# Shaping an antibody interface against a nuclear transport factor 2 family protein

A loop tyrosine, followed directly by two aspartates, was the landmark of the site on this target, a nuclear transport factor 2 family protein from Weeksellaceae. The binder was an antibody Fv.

Target sequence: MTEIDLTGIQKIVETATKFLEELKEFAPFGLIFKNGEWIDLATYDDSMDSDKMKSFLIETIVKDFEHETTKFGAVCVNATIKNVGDVIIIYNTSNGKDWYELVYKYEIRGNSVDIIMKNVKY

Starting Fv: VH: QVQLVQSGAEVKKPGSSVKVSCKASGYYFILFGMSWVRQAPGQGLEYLGYIDVLDDKTNYNDKFKGRVTITADKSTSTAYMELSSLRSEDTAVYYCARRWKQGGSLIIDVWGQGTMVTVSS VL: DVVMTQSPLSLPVTLGQPASISCRSSQSLLKSDGNNYLYWFQQRPGQSPRRLIYKATNRISGVPDRFSGSGSGTDFTLKISRVEAEDVGVYYCMQSVQKLLTFGQGTKLEIK

Co-folded model of the target and the binder:
């Protein structure tokens, strides 16, 4: 895992945490590193459910990697996993072809969000 | 860093048109919307309308329909607001602001620096 | 159109004292998901507006905890528990139940 990959994962978790603190929820959103810049992705369409939003963002990132200037992409989703609880799932790639999954368990505690466990296996 | 950088101040004569630009950086421009809001001297904020960049769908405040056109150039990540048939009461600071949704929540989070448009004879 | 009405329009406050700003909408801002789509913005002199409160009660990250929002339906309040010099500016409420957003008239907060 490169320094760009680690930075990207840290940034997307921070963004997800901010959404959970401010909104108490979040829908799928993304992040890419392109031409030396970190670029946020989101969906605008109210008609998409979370699975469709996730798929749309992944396909957008895959297509963006065809431009050869993108070094990292990730899609973050909010989920609840049986016997684990509320989690942030980070689908990430460094090449647009090989995708990896990181699962972070979180809890909302008043006005803050705690990451309780990283790299949860389920 | 998300940034919205607007074009410079303009002085216009009544009856002419103005086109204000808003250059976006730090986010995936086509997946977000852009709002335009104005503020006349000593007055409050007034919403002009917005564009959803992905499908170019616009929505305009009826007060300005017929005079306001909002567009976006995906290749330059730049939104535009054009106001025609200018009048002295159109003198205001014009802001762009990023519009998007997170789940069901509407978000207006980043504002441009504002563009002063002065309409005088 | 949803009409947003703020009071007072001018609010002189002694430094360190509380301040309260009221916002009323012509239609309910409460949606079926249980959320009130009412926002508070602060505009300091010479600056662009910035977000303070999201969905009536949720403070934006970085906003001091002396700011709080309350209310539901058509009646909302922004409170500042202890006014500081940096709080000078104009405060706006805004609704997002409709695609076209509308703002209150603004409340100018001043230190007297």
């Amino acid at each position: 895992m490169t320094e760009i990959d680690l930075t990207g994962i840290q940034k997307i978790v921070e963004t997800a945490t901010k959404f959970l603190e401010e909104l108490k929820e979040f829908a799928p959103f993304g992040l890419i590193f392109k031409n030396g810049e970190w670029i946020d992705l989101a969906t605008y369409d109210d008609s998409m459910d979370s699975d469709k939003m996730k798929s749309f963002l992944i396909e957008t990132i895959v297509k963006d990697f065809e431009h050869e200037t993108t070094k990292f992409g990730a899609v973050c989703v909010n989920a609840t996993i049986k016997n684990v609880g509320d989690v942030i799932i980070i689908y990430n790639t460094s090449n647009g072809k090989d995708w990896y999954e990181l699962v972070y368990k979180y809890e909302i505690r008043g006005n803050s969000v705690d990451i309780i466990m990283k790299n949860v296996k389920y | 860093q998300v940034q919205l950088v607007q074009s410079g101040a303009e002085v216009k004569k009544p009856g002419s048109s103005v086109k204000v630009s808003c250059k976006a950086s730090g986010y995936y421009f086509i997946l977000f919307g852009m709002s335009w809001v104005r503020q006349a001297p000593g007055q409050g904020l007034e919403y002009l309308g917005y564009i959803d960049v992905l499908d170019d769908k616009t929505n305009y405040n009826d007060k300005f329909k017929g005079r306001v056109t909002i567009t976006a150039d995906k290749s330059t990540s730049t939104a535009y607001m054009e106001l025609s048939s200018l009048r002295s009461e159109d003198t205001a600071v014009y802001y762009c602001a990023r519009r998007w949704k997170q789940g069901g929540s509407l978000i207006i989070d980043v504002w441009g620096q504002g563009t002063m448009v002065t309409v005088s004879s | 159109d949803v009409v947003m009405t703020q009071s007072p329009l001018s609010l002189p406050v002694t430094l360190g004292q509380p301040a309260s700003i009221s916002c009323r909408s012509s239609q309910s801002l409460l949606k079926s998901d249980g959320n009130n789509y009412l926002y508070w913005f602060q505009q300091r002199p010479g600056q662009s507006p910035r977000r303070l409160i999201y969905k009536a009660t949720n403070r934006i990250s970085g906003v001091p905890d002396r700011f709080s929002g309350s209310g539901s339906g058509t009646d909302f309040t922004l409170k500042i528990s202890r006014v500081e010099a940096e709080d000078v500016g104009v405060y706006y409420c805004m609704q997002s139940v409709q695609k076209l957003l509308t703002f209150g008239q603004g409340t100018k907060l001043e230190i007297k």

All structures and effects on binding came from computation, and none was measured. Each round mutated the best design so far, called the reference, and was compared with it. Antibody residues are marked HC (heavy chain) or LC (light chain) and numbered sequentially along each chain; unmarked residues belong to the target.

## CDR-H1 aromatics and other antibody positions

In round 1, HC Tyr28Leu weakened predicted binding. It exchanged a CDR-H1 phenol ring for a smaller aliphatic group, but neither the starting Fv nor the mutant was placed reliably on the target, so contacts could not explain the loss.

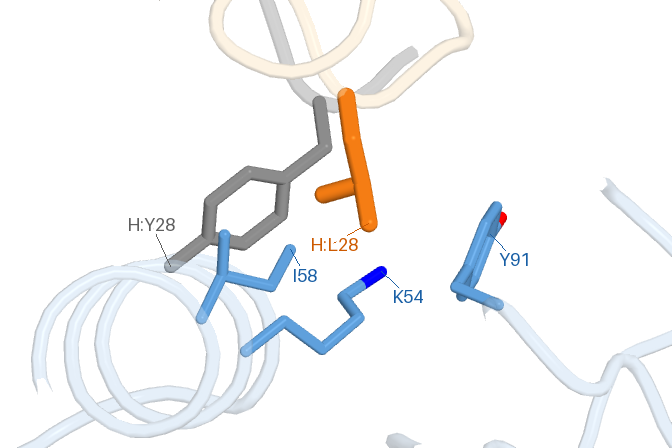
HC Tyr28Leu near Lys54, Ile58 and Tyr91, with the old binder overlaid on the new pose (old side chain gray, new orange, target residues blue). Dashes in these pictures mark polar contacts in a single prediction; some don't hold up in repeat predictions, and the text doesn't count them.

Round 2 tried HC Tyr27Asp, which was predicted to bind worse. An aromatic side chain became a short acid, and the binding mode stayed uncertain.

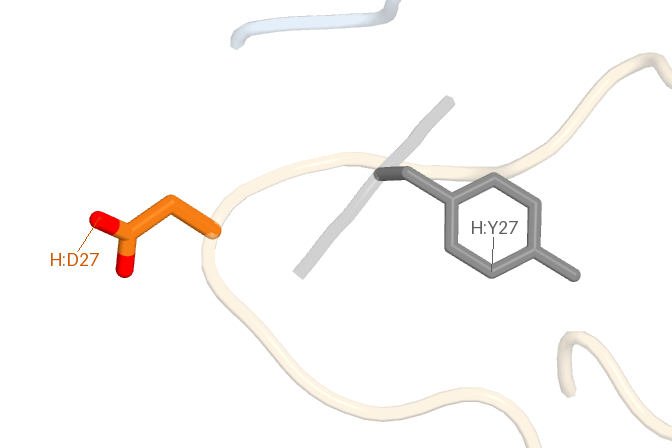
HC Tyr27Asp, with the old binder overlaid on the new pose and no target residue close enough to draw.

HC Phe32Met, in round 3, was predicted to be deleterious. Trading a rigid ring for a flexible thioether produced no dependable pose either.

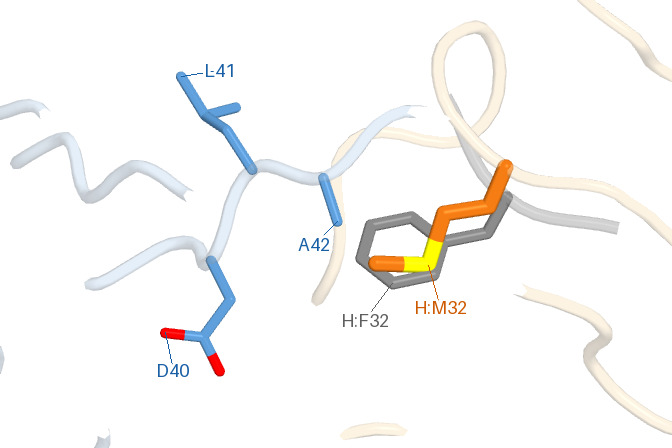
HC Phe32Met beside Asp40, Leu41 and Ala42.

Round 4 combined HC Tyr28Asn/Gly103Phe with LC Tyr54Ile, and the model found binding less likely. Rings left CDR-H1 and the LC framework while another entered CDR-H3, and their effects could not be separated.

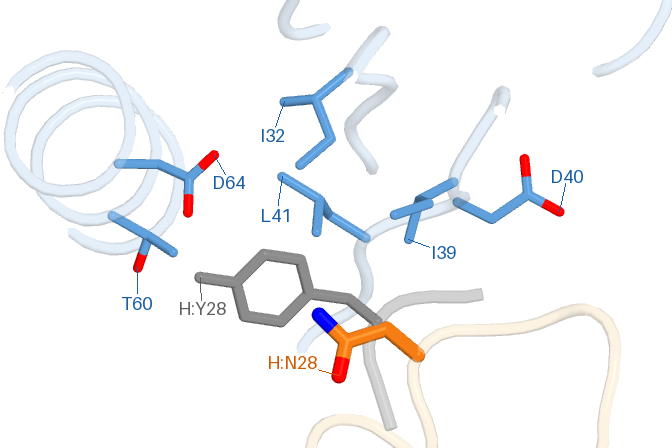
HC Tyr28Asn among Ile32, Ile39, Asp40, Leu41, Thr60 and Asp64.

With HC Tyr28Phe in round 5, predicted binding was weaker. Only the hydroxyl was removed, suggesting that it contributed something, although the uncertain pose identified no partner. The starting Fv remained the reference.

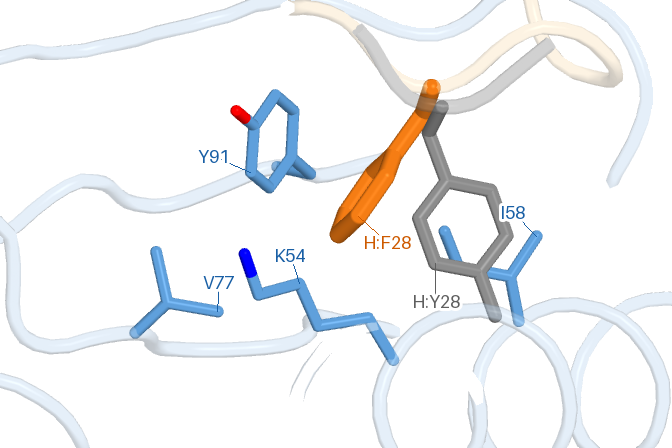
HC Tyr28Phe near Lys54, Ile58, Val77 and Tyr91, with the old binder overlaid on the new pose.

## Around the target's Tyr44 loop

Round 6 introduced HC Asp55Lys, and predicted binding became far stronger. The Fv now adopted a well-defined pose, in which the new CDR-H2 lysine formed a salt bridge with Asp45. Reversing the charge probably turned repulsion from this acidic loop into attraction. The mutant became the reference.

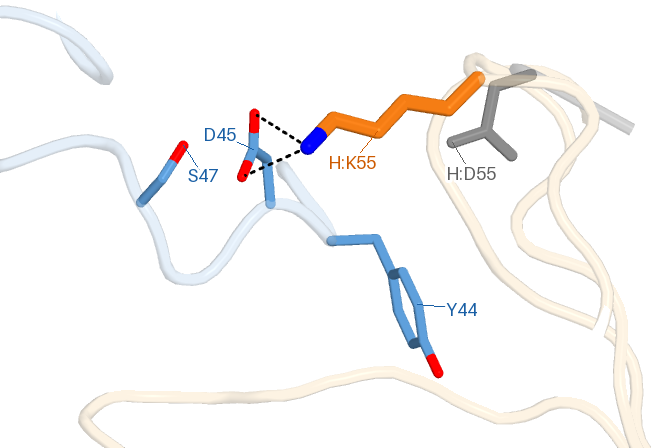
HC Asp55Lys beside Tyr44, Asp45 and Ser47.

In round 7, HC Trp100Thr made the modelled interface deteriorate sharply. The CDR-H3 tryptophan had rested against Phe19 and Ala42, whereas threonine only grazed Ala42, Thr43 and Tyr44. HC Gln102 also lost its packing against Phe26. A small polar side chain apparently could not cover this hydrophobic patch as a ring did.

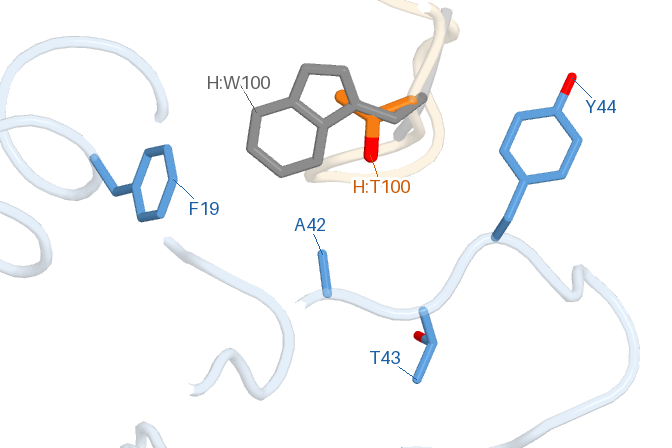
HC Trp100Thr with Phe19, Ala42, Thr43 and Tyr44.

HC Trp100Phe/Lys101Glu/Gly103Ala, in round 8, was predicted to bind much worse. HC Lys101 had formed a salt bridge with Asp46; the glutamate lay against Tyr44 and brought a like charge near that aspartate. The phenylalanine only brushed Phe19, while the alanine met Glu25 more closely than glycine had.

HC Tyr27 and HC Arg98 gained contacts with Asp40, but CDR-L2 lost contacts with Lys18, Glu22 and Glu25. Charge repulsion was a plausible cause, though no mutation was isolated.

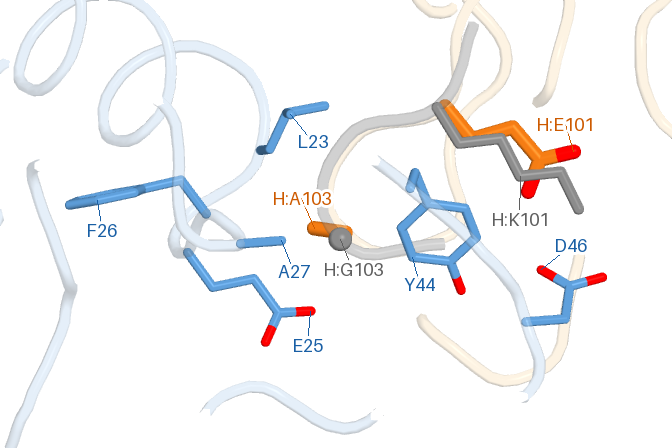
HC Lys101Glu/Gly103Ala with Glu25, Ala27, Tyr44, Asp46 and their neighbours.

Round 9 tested HC Gly33Phe, and predicted binding weakened. The new ring packed against Tyr44, which glycine had scarcely reached, and LC Tyr54 gained contacts with Glu22 and Leu23. However, Tyr44 lost its packing with HC Asp52 and HC Arg99, along with its hydrogen bond to the arginine. The added bulk seemed to displace better partners.

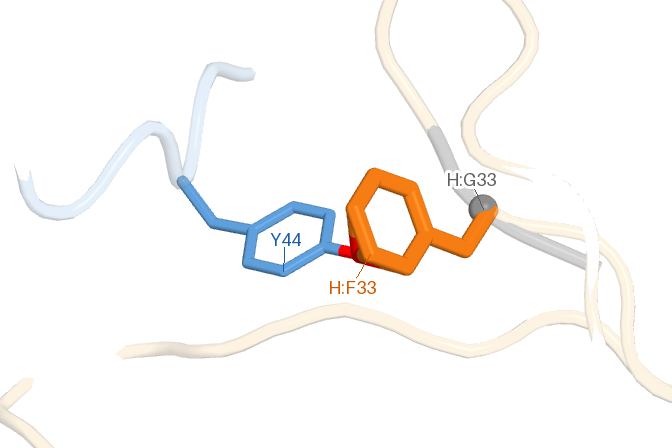
HC Gly33Phe next to Tyr44.

## Heavy-chain loops from target Asp40 to Asp46

Round 10 joined HC Tyr28Leu/Phe32Tyr to LC Asn58Arg, making binding far less likely by the model. In the reference, HC Tyr28 lay against Ile32, Ile39, Leu41 and Thr60, hydrogen-bonded to Asp64 and paired its backbone with Asp40. HC Phe32 covered the strand from Asp40 to Ala42, and LC Asn58 touched Glu22. The mutant had no reliable pose, leaving the responsible change unknown.

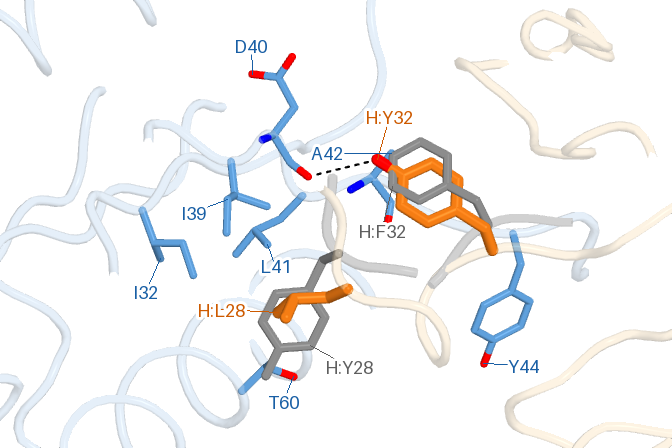
HC Tyr28Leu/Phe32Tyr with Ile32, Ile39 through Ala42, Tyr44 and Thr60.

HC Phe32Ile, alone in round 11, was predicted to be strongly deleterious. With the ring that had covered Asp40, Leu41 and Ala42 gone, the Fv could no longer be placed with confidence. Together with the earlier methionine, this suggested that the strand favored a flat aromatic face over hydrophobicity alone.

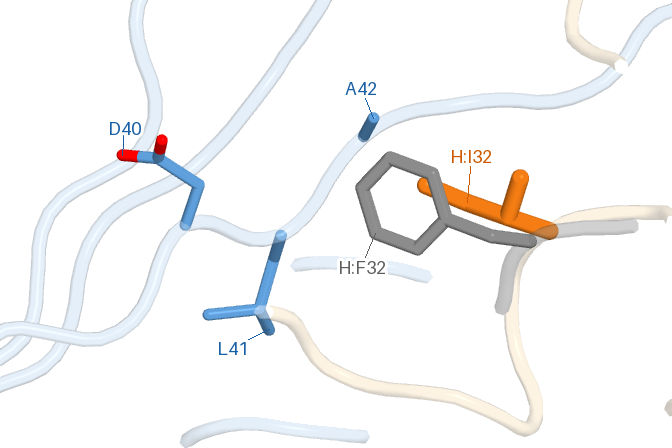
HC Phe32Ile beside Asp40, Leu41 and Ala42.

In round 12, HC Lys101Asp/Gly103Ala/Ile108Leu gave far weaker predicted binding. The pose became uncertain, so only the old contacts offered clues. HC Gly103 had just skimmed Glu25 and Ala27, and HC Ile108 had no persistent target partner. Suspicion therefore fell on replacing the lysine that paired with Asp46, although the alanine was also shared with round 8.

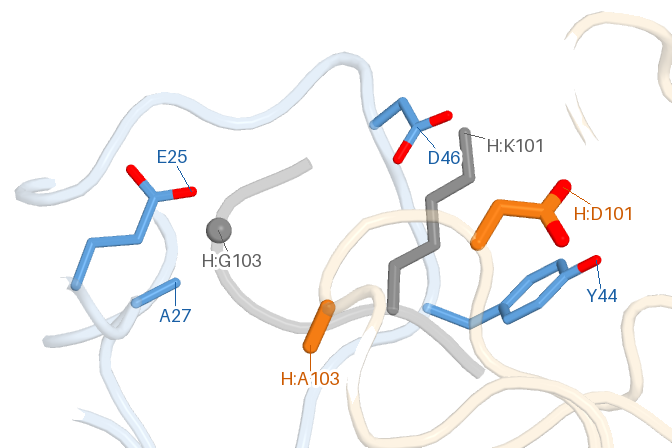
HC Lys101Asp/Gly103Ala overlaid on the earlier design's pose, near Glu25, Ala27, Tyr44 and Asp46.

Round 13 brought HC Ile30Ala/Asp52Asn/Trp100Phe, and the modelled interface improved. The asparagine kept the aspartate's packing against Tyr44 and added a hydrogen bond to its backbone; an amide can donate such a bond and carries no charge to repel an acidic loop. The phenylalanine retained Phe19 but not Ala42, and HC position 30 made no lasting contact in either form.

Elsewhere, HC Tyr27 and HC Arg98 engaged Asp40, and HC Ser105 hydrogen-bonded to Glu25. No single mutation could take the credit, and all three passed into the new reference.

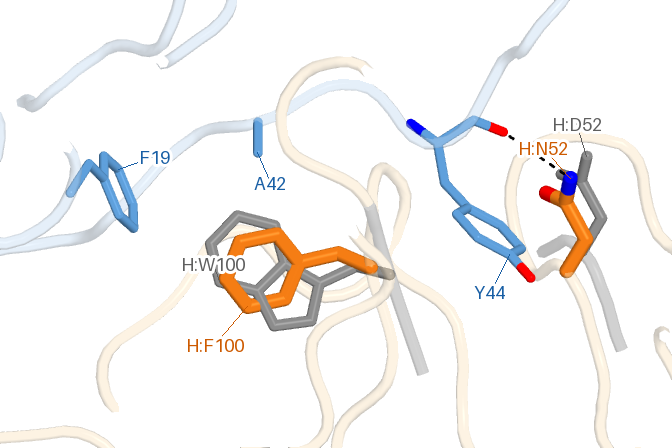
HC Asp52Asn/Trp100Phe with Phe19, Ala42 and Tyr44.

The round 14 mutant, HC Phe100Trp/Lys101Asp/Ser105Asp, was predicted to bind far worse. It lacked a trustworthy pose. Tryptophan had been accommodated against Phe19 before, which made the acids the likelier cause: one replaced the salt-bridge partner of Asp46, the other a serine that had touched Leu23 and hydrogen-bonded to Glu25.

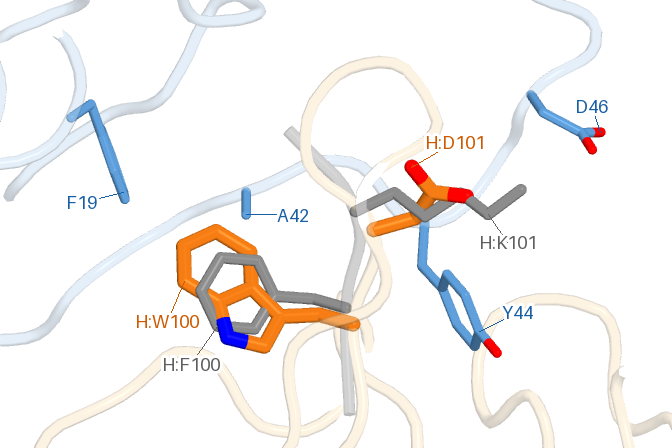
HC Phe100Trp/Lys101Asp with Phe19, Ala42, Tyr44 and Asp46.

## The light-chain and CDR-H1 flanks

Round 15 paired HC Leu106Ile with LC Asn58Ile/Ile60His, and the modelled interface deteriorated markedly. LC Ile58 packed against Glu22 and Lys24 but could not reproduce the asparagine's hydrogen bond to the Glu22 backbone. LC His60 kept its predecessor's packing against Glu22 and added a hydrogen bond, while HC position 106 lost a faint contact with Tyr44.

Farther away, HC Gly26 and HC Leu31 lost their backbone bonds to Asp40 and Tyr44, respectively, and HC Tyr27 came off Asp40. The local gains apparently could not offset a loosened CDR-H1.

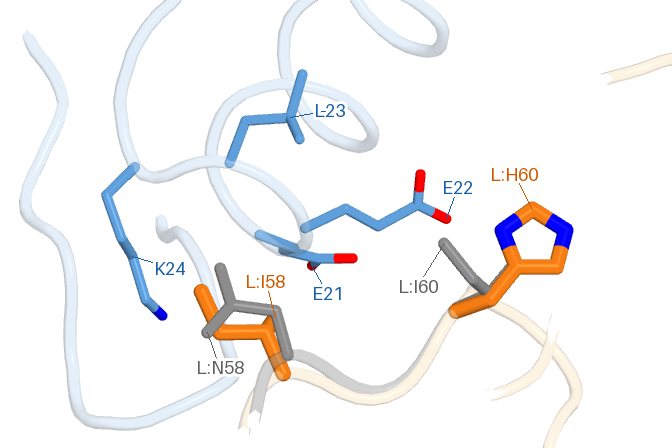
LC Asn58Ile/Ile60His beside Glu21, Glu22, Leu23 and Lys24.

After HC Leu31Asn in round 16, predicted binding was much weaker. Leucine had nestled against Leu41, Ala42 and Phe56. Asparagine kept the Ala42 contact and the backbone bond with Tyr44, and even added a hydrogen bond to the Ala42 backbone, but gave up Leu41 and Phe56. Covering those nonpolar side chains probably mattered more than the extra bond.

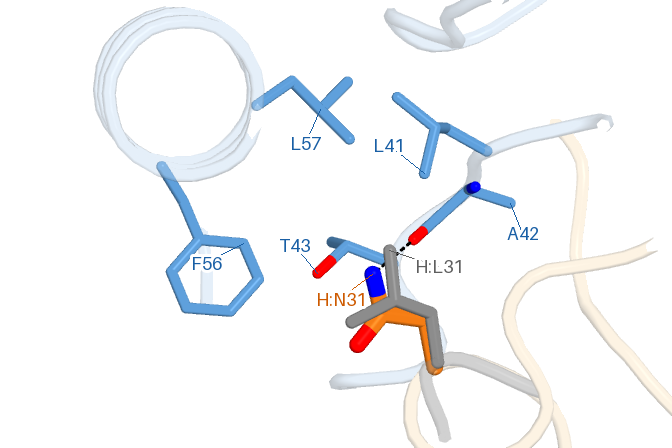
HC Leu31Asn among Leu41, Ala42, Thr43, Phe56 and Leu57.

LC Ser96Ala, in round 17, was predicted to be highly beneficial and was carried forward. Neither side chain at this CDR-L3 position made a stable target contact, so there was no direct explanation. HC Leu54 shifted from Phe56 to Thr43 and Tyr44, and HC Phe100 gained Ala42. Meanwhile, HC Tyr50 left Tyr44 and HC Arg98 lost its salt bridge with Asp40. Removing the hydroxyl may have let the heavy-chain loops settle differently.

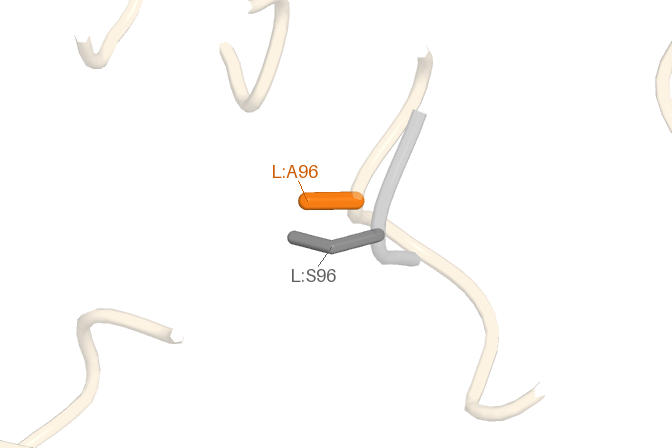
LC Ser96Ala, with no target residue near enough to draw.

## The interface as a whole

The best design carried HC Ile30Ala/Asp52Asn/Asp55Lys/Trp100Phe and LC Ser96Ala. It had a confidently modelled interface and was predicted to bind far better than the starting Fv.

Final Fv: VH: QVQLVQSGAEVKKPGSSVKVSCKASGYYFALFGMSWVRQAPGQGLEYLGYINVLKDKTNYNDKFKGRVTITADKSTSTAYMELSSLRSEDTAVYYCARRFKQGGSLIIDVWGQGTMVTVSS VL: DVVMTQSPLSLPVTLGQPASISCRSSQSLLKSDGNNYLYWFQQRPGQSPRRLIYKATNRISGVPDRFSGSGSGTDFTLKISRVEAEDVGVYYCMQAVQKLLTFGQGTKLEIK

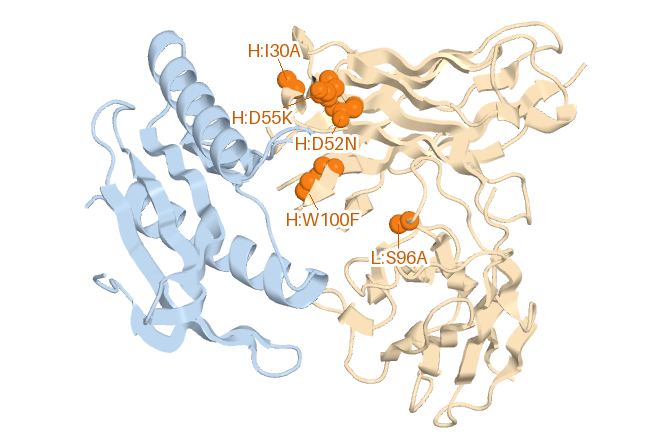
The final complex, with the target pale blue, the binder pale orange and side chains that differ from the start as orange spheres.

Along the target strand, the predictions favored hydrophobic side chains of particular shapes: tyrosine at HC 28, leucine at HC 31 and phenylalanine at HC 32, supported by backbone bonds from CDR-H1 to Asp40 and Tyr44. They also favored an aromatic ring at HC 100 and glycine at HC 33, which seemed to leave room for HC Asn52 and HC Arg99 around Tyr44. Away from direct contact, alanine was preferred to serine at LC 96.

Opposite the target's acids, the favored designs offered positive charges and hydrogen-bond donors: HC Lys55 for Asp45, HC Lys101 for Asp46, HC Ser105 and LC Lys55 for Glu25, and LC Arg51 and LC Asn58 for Glu22. The predictions argued against placing acids opposite these residues, crowding Tyr44, or trading hydrophobic packing for an extra hydrogen bond.